# Side-chain edits in a minibinder against a VapC family toxin

Target, a type II toxin-antitoxin system VapC family toxin from Chloroflexota (possibly one domain of it): MPELALLDESVLVQYMAGDDGARMLIDKLLAGEVSLALTASTALHLWSHHVSDRKAEIHMSAMIRFIEQIPLTGDLAKIAGSIQARNRPDVSDEHEEIRLAELKAVNAATALETGMPIYSRDVDWYEGLGCQALSY

Starting design, a 65-residue minibinder: MVRLSDEAWEIIDDLVREFRRRAEESGRASGPNAPRAARALERYRQALIDATLELVEEAEERAAR

The site is largely helical. Its nonpolar center, formed by target Leu30, Ile58, Ala62, Met63 and Phe66, receives the binder's second helix. The first helix runs past target Arg54, Lys55, His59 and Arg23, while target Asp27, Glu33 and Arg65 add further charges around the rim. All structures and outcomes described here are computed rather than measured.

Each round applies its edits to the best design so far, called the incumbent, and is judged against it.

## Round 1

The edit is Ala8 to Asp, and its predicted effect on binding is strongly unfavorable. Binder Ala8 has no steady contact with the target, yet the variant cannot be placed reliably. Contacts do not explain this, although a new charge might disturb the packing between the binder's own helices.

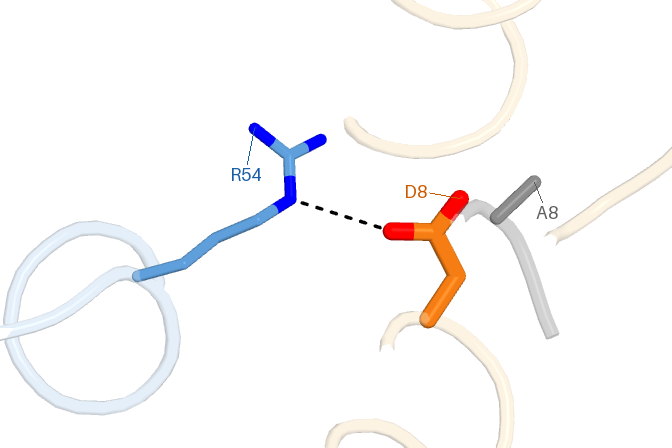
Ala8 to Asp beside target Arg54, with the old side chain gray, the new one orange and the target blue. Here and below, any dashes link polar atoms that lie close in one sampled model; the text counts only contacts that most of the models share.

## Round 2

Introducing Glu18 to Asn, Glu25 to Arg and Asp50 to Val greatly decreases predicted affinity. The original acids form salt bridges with target Lys55, Arg23 and Arg65, respectively, and the variant has no dependable binding mode. Lost charge pairing is a plausible cause, but no single edit can be blamed.

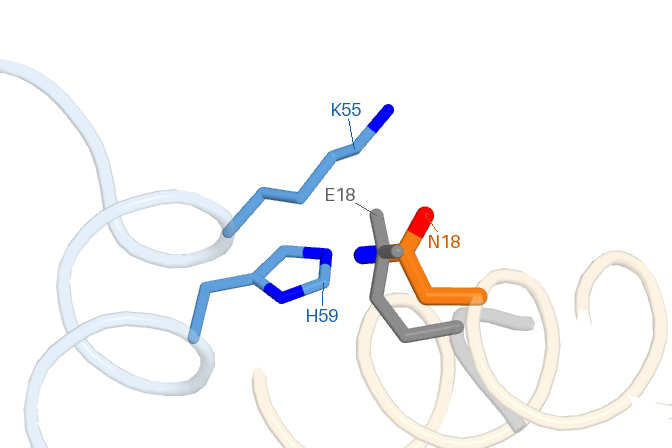
Glu18 to Asn with target Lys55 and His59.

## Round 3

In this binder, Ile11 to Lys, Leu48 to Asp and Asp50 to Leu are predicted to reduce binding sharply. The original residues rest against target Arg54, Ala62 and Arg65, respectively. The variant's placement is uncertain, but the old arrangement would set lysine beside a positive charge, push a carboxylate onto a nonpolar surface and forfeit a salt bridge.

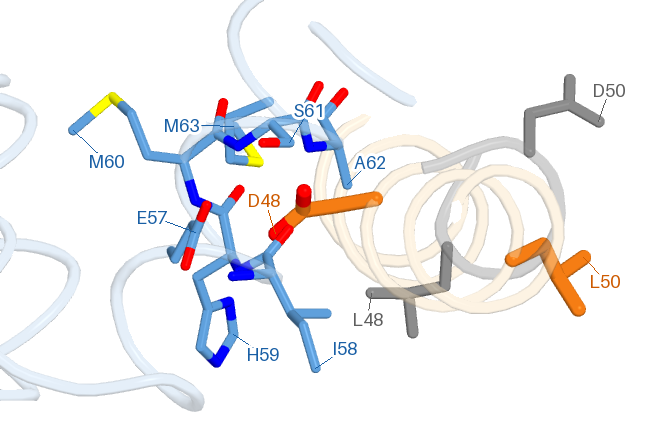
Leu48 to Asp and Asp50 to Leu along the target stretch from Glu57 to Met63.

## Round 4

All told, the variant with Glu7 to Gln, Asn33 to Asp and Ala47 to Leu is expected to bind more weakly. In the incumbent, Glu7 pairs with target Arg54, Asn33 grazes target Met24, and Ala47 sits against target Ala62 and Phe66. No trustworthy complex emerges, so a lost charge pair and crowding by leucine remain conjectures.

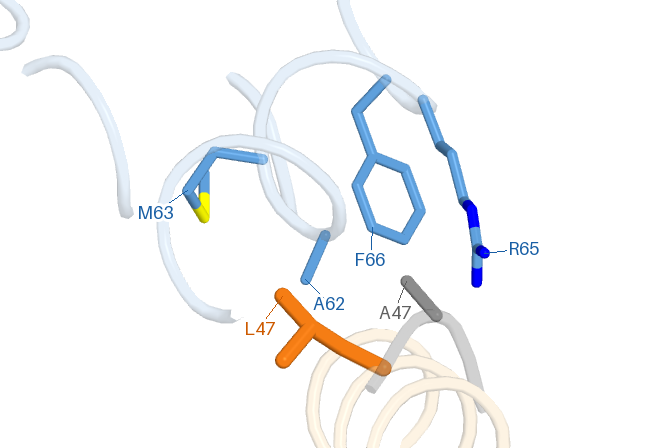
Ala47 to Leu with target Ala62, Met63, Arg65 and Phe66.

## Round 5

Should Ala40 to Leu be made, recognition of the target is predicted to deteriorate severely. Binder Ala40 lies against target Asp27 and Leu30, whereas the leucine variant finds no convincing position. The larger side chain may be hard to accommodate among its present neighbors.

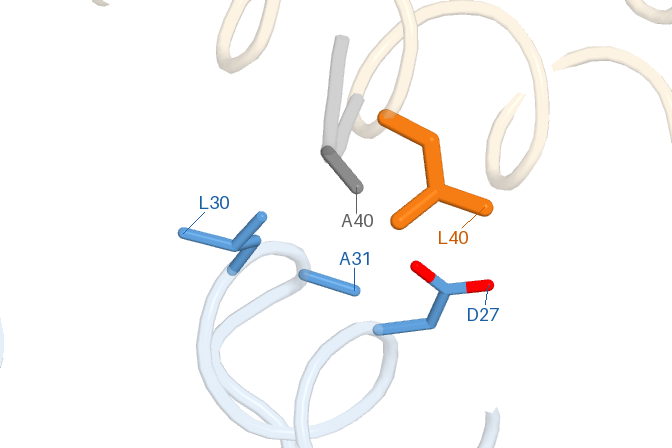
Ala40 to Leu with target Asp27, Leu30 and Ala31.

## Round 6

When Glu25 to Arg is introduced alone, predicted binding declines steeply. Binder Glu25 forms a salt bridge with target Arg23, so reversing its charge probably turns attraction into repulsion in this setting. The variant's own contacts cannot be assigned, and the starting design remains the incumbent.

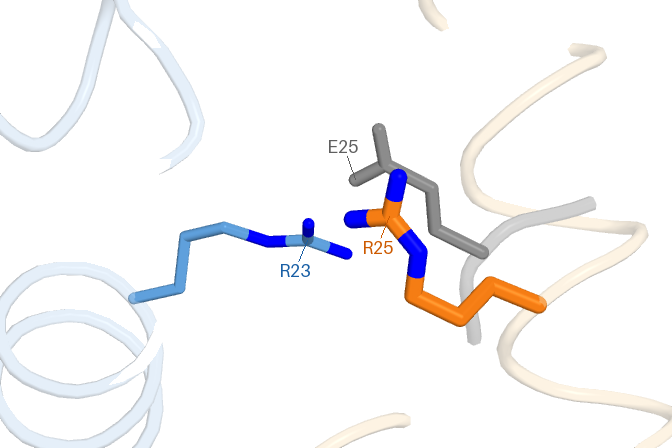
Glu25 to Arg with target Arg23.

## Round 7

Asp14 to Glu, Asn33 to Gly and Arg36 to Pro are evaluated together, and the prediction for binding is strongly favorable. Binder Asp14 leans on target Arg54, while the longer Glu14 lies against target Lys55 and forms a salt bridge with it. Binder Gly33 and Pro36 make no steady contacts, although Arg36 had touched target Met24, Asp27 and Lys28 and paired with target Glu33.

Elsewhere, binder Glu58 no longer sits near the like-charged target Glu57, and binder Arg43 loses its packing against target Leu30. Better charge matching and less bulk at position 36 may both contribute. All three edits are carried forward.

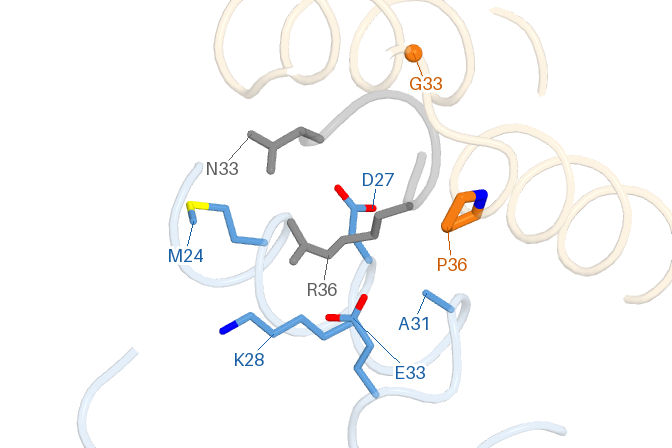
Arg36 to Pro and Asn33 to Gly with target Met24, Asp27, Lys28, Ala31 and Glu33.

## Round 8

Introducing Glu25 to Arg into the new incumbent increases predicted affinity. Unlike in round 6, binder Glu25 has no steady target contact to lose. Arg25 forms a salt bridge with target Asp20, which apparently outweighs its closeness to target Arg23, and binder Arg22 gains a hydrogen bond to target Tyr15. The edit is kept.

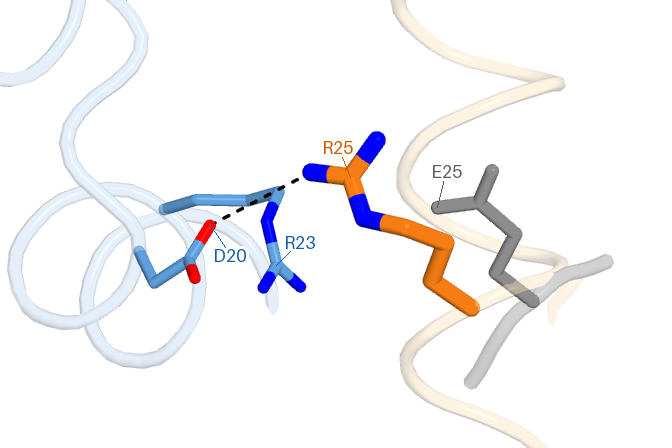
Glu25 to Arg with target Asp20 and Arg23.

## Round 9

In this binder, Tyr44 to Gln greatly reduces computed binding. The tyrosine nestles against target Leu30, His59 and Met63 and hydrogen-bonds to that histidine, while the variant has no reliable docking position. Glutamine can still form hydrogen bonds, so the missing aromatic surface is the likelier cause.

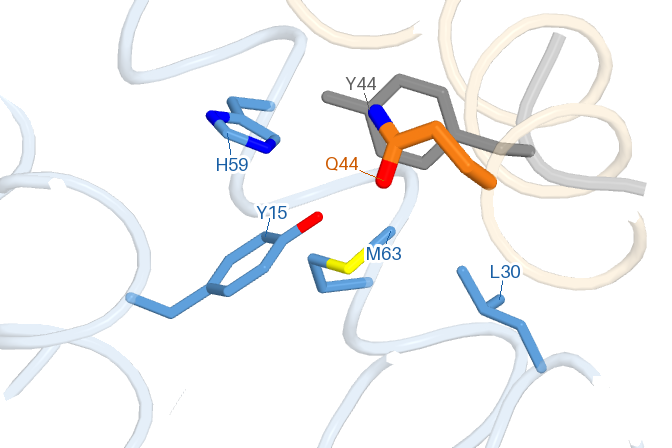
Tyr44 to Gln with target Tyr15, Leu30, His59 and Met63.

## Round 10

Overall, the variant with Ile11 to Arg, Tyr44 to Phe and Val56 to Ser is predicted to bind far more weakly. Binder Ile11 contacts target Arg54, Lys55 and Ile58, Tyr44 hydrogen-bonds to target His59, and Val56 only brushes target Arg54. Arginine beside two positive target residues could be repelled, but the new complex is ill defined and the edits are not separated.

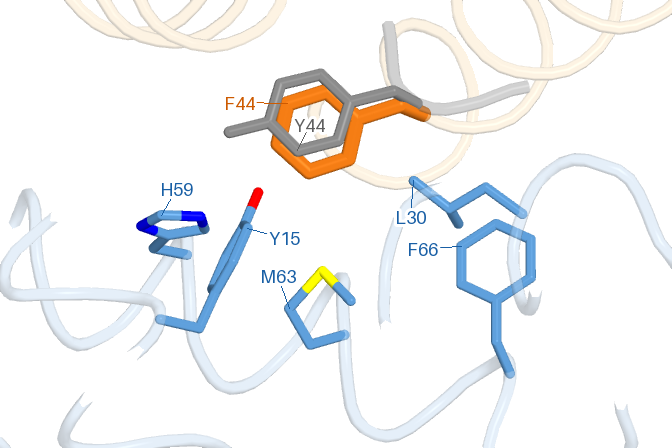
Tyr44 to Phe with target Tyr15, Leu30, His59, Met63 and Phe66.

## Round 11

Should Glu14 to Lys, Ser26 to Thr and Glu54 to Arg be made, recognition is expected to deteriorate sharply. The two binder glutamates pair with target Lys55 and Arg65, and binder Ser26 hydrogen-bonds to target Arg23. The variant cannot be positioned with confidence, plausibly because both charge reversals face positive partners.

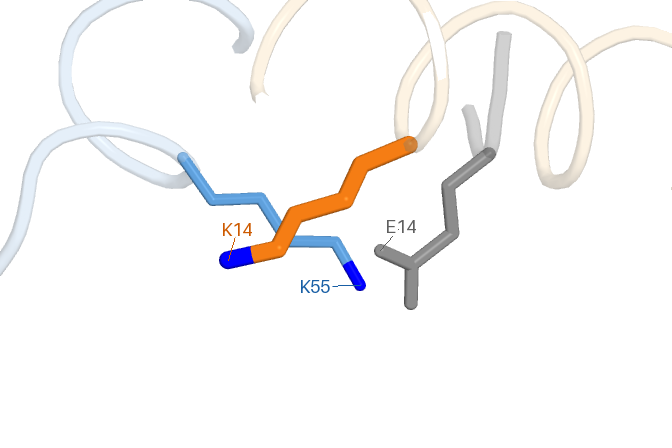
Glu14 to Lys with target Lys55.

## Round 12

When Ala40 to Leu is introduced into the incumbent, predicted binding improves. Alanine now contacts only target Leu30, whereas leucine also reaches target Asp27 and Ala31, covering more of that helix. The contrast with round 5 shows a dependence on the intervening edits; perhaps removing binder Arg36, one turn away, makes room. Leu40 is carried forward.

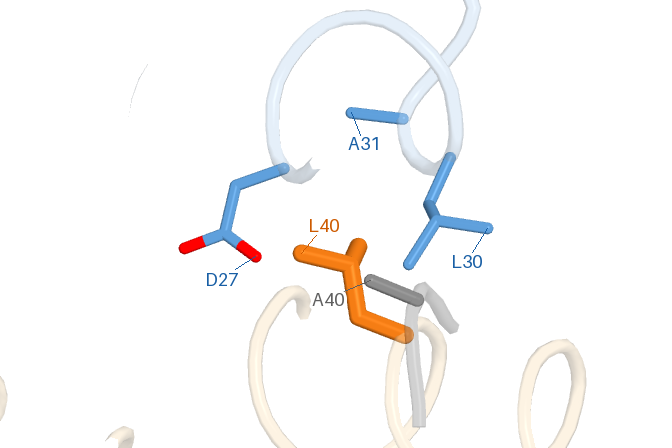
Ala40 to Leu with target Asp27, Leu30 and Ala31.

## Round 13

Ser26 to Trp, Arg43 to Trp and Ala47 to Met are assessed together, and the computed effect on binding is strongly unfavorable. In the incumbent, Ser26 hydrogen-bonds to target Arg23, Arg43 to the backbone of target Leu30, and Ala47 fits against target Ala62 and Phe66. The variant has no well-defined placement, possibly through added bulk and lost hydrogen bonds.

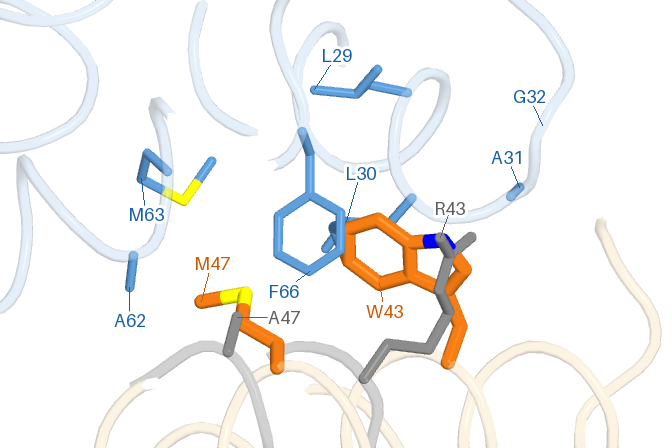
Arg43 to Trp and Ala47 to Met near target Leu30, Ala31, Ala62 and Phe66.

## Round 14

Introducing Leu15 to Phe, Glu18 to Ala and Leu40 to Val greatly lowers predicted affinity. Binder Phe15 keeps leucine's contacts with target Lys55 and His59, but Ala18 loses the salt bridge to that lysine, and the shorter Val40 no longer reaches target Asp27. Binder Glu14 also stops packing against target Lys55, while binder Leu48 trades target Ile58 for His59. A looser hold on the lysine may be part of the cost.

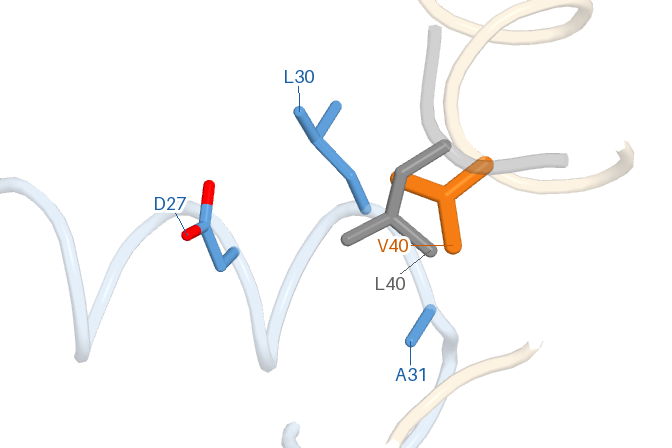
Leu40 to Val with target Asp27, Leu30 and Ala31.

## Round 15

In this binder, Arg22 to Gly, Pro36 to Tyr and Tyr44 to Phe together boost predicted binding. Where proline has no steady contact, Tyr36 lies against target Ala31 and Glu33 and hydrogen-bonds to the latter. Binder Phe44 stays on target His59 and Met63, giving up the hydroxyl's hydrogen bond and the contact with target Leu30.

Binder Gly22 loses arginine's hydrogen bond to target Tyr15 and only skims target Arg23. That target arginine exchanges its hydrogen bond with binder Ser26 for packing and a backbone hydrogen bond with binder Phe19. The gains appear to outweigh the losses, though no edit can be credited alone. All three are kept.

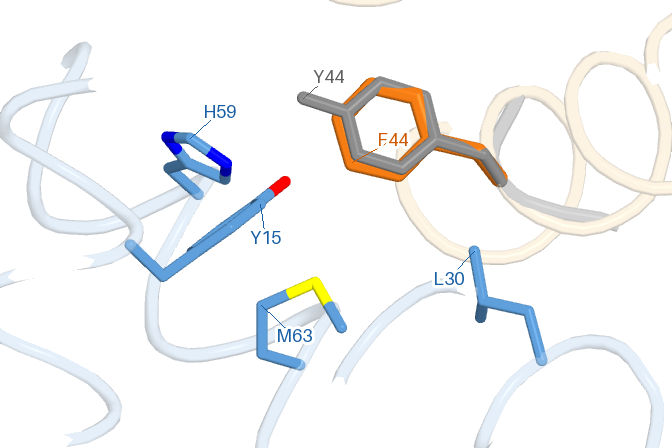
Tyr44 to Phe with target Tyr15, Leu30, His59 and Met63.

## Round 16

Taken as a whole, the variant with Leu15 to Asn, Ala23 to Thr and Thr52 to Ile is predicted to bind more weakly. Binder Asn15 adds hydrogen bonds to target His59 and the backbone of target Lys55, Thr23 adds one to target Arg23, and Ile52 keeps threonine's contact with target Ile58.

However, target Lys55 loses its salt bridge with binder Glu14 and its packing with binder Ile11, and binder Leu55 leaves target Ile58. The new hydrogen bonds may not repay these losses and the cost of stripping water from polar groups.

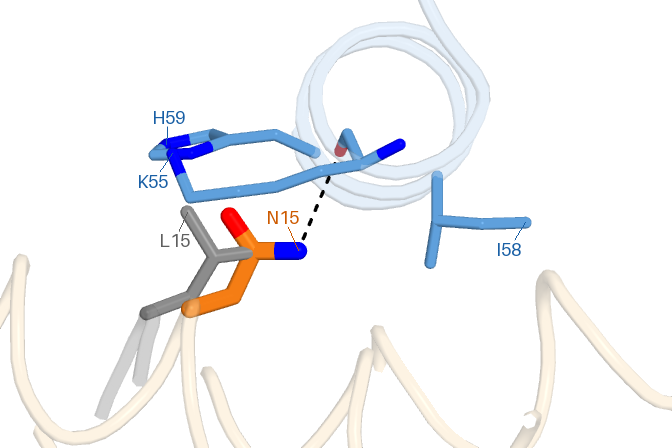
Leu15 to Asn with target Lys55, Ile58 and His59.

## Round 17

Should Ala23 to Leu be made, recognition is expected to continue essentially unaltered. Alanine grazes target Arg23, and leucine only brushes target Arg23 and Asp27. Binder Phe44 gains contact with target Leu30, while binder Arg28 approaches the like-charged target Arg23, changes that may offset each other. The incumbent stays.

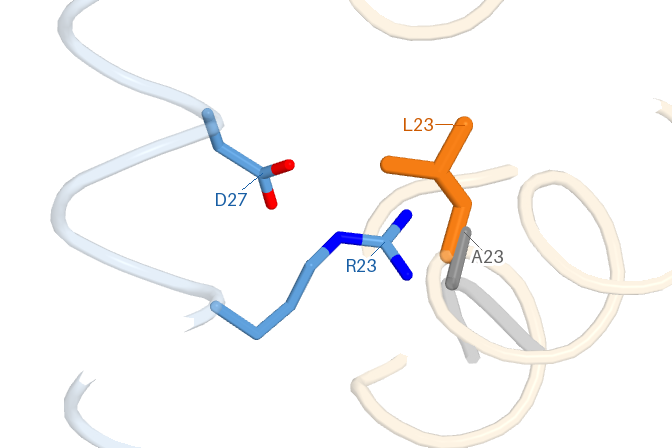
Ala23 to Leu with target Arg23 and Asp27.

## Round 18

When Ala47 to Gly is introduced, predicted binding holds about steady. Alanine's packing against target Ala62 and Phe66 fades to marginal contact, but binder Arg43 now meets target Phe66 and may compensate. The edit is not carried forward.

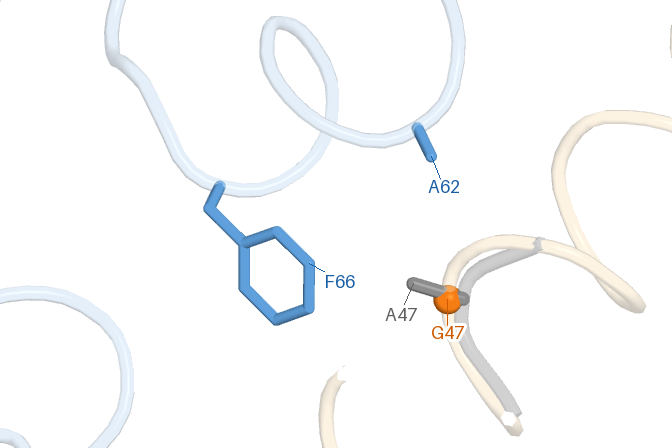
Ala47 to Gly with target Ala62 and Phe66.

## Round 19

Arg43 to Trp is evaluated alone, and the prediction for binding is strongly unfavorable. Tryptophan lies against target Leu30 and Ala31 but lacks arginine's hydrogen bond to the backbone of that leucine. Binder Asp50 also loses its packing against target Arg65. Extra nonpolar contact seems a poor substitute for a well-placed donor near the end of a target helix, and the incumbent stays.

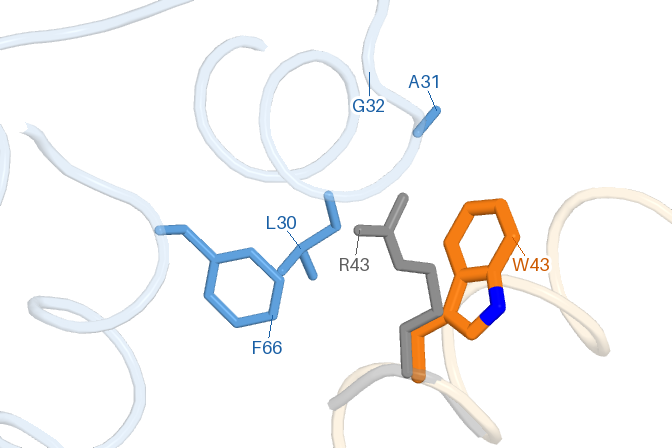
Arg43 to Trp with target Leu30, Ala31, Gly32 and Phe66.

## The best design and what the target favors

The best design is the one from round 15: MVRLSDEAWEIIDELVREFRRGAERSGRASGPGAPYAARLLERFRQALIDATLELVEEAEERAAR

It is predicted to bind far better than the start and carries Asp14 to Glu, Arg22 to Gly, Glu25 to Arg, Asn33 to Gly, Arg36 to Tyr, Ala40 to Leu and Tyr44 to Phe.

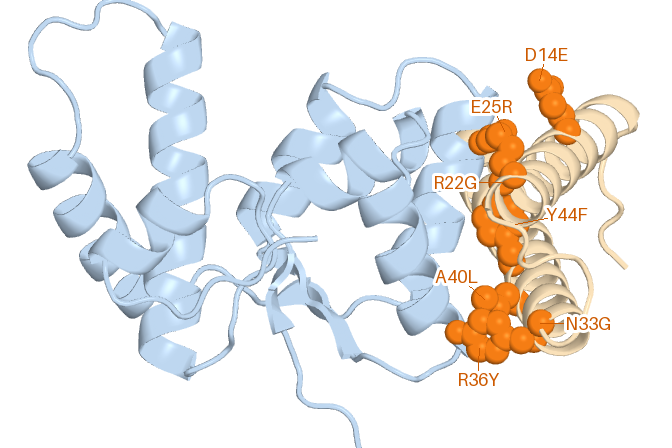
The whole final complex, with the target pale blue, the binder pale orange and the side chains that differ from the start as orange spheres.

The predictions favor a mostly nonpolar face on the binder's second helix. This means an aromatic ring at position 44 against target His59 and Met63, leucine at 40 over target Leu30 and Ala31 when its neighbors permit, and small residues at 47 and 51 beside target Ala62. Binder Leu48, Thr52 and Leu55 cover target Ile58, while binder Ile11, Leu15 and Phe19 add packing from the first helix.

Around this center, the favored design has acids at binder positions 14 and 18 facing target Lys55, and at 50 and 54 facing target Arg65. Binder Arg43 hydrogen-bonds to the backbone of target Leu30, and binder Tyr36 to target Glu33.

Single edits argue against aspartate at binder position 8, tryptophan at 43 and glutamine at 44. Combined edits suggest, less firmly, avoiding positive charge at 11, 14 and 54, polar replacements at 15 and 48, and bulk at 47. The predictions favor binder Arg25 and Leu40 only after other positions have changed, so an edit rejected in one setting can merit another try.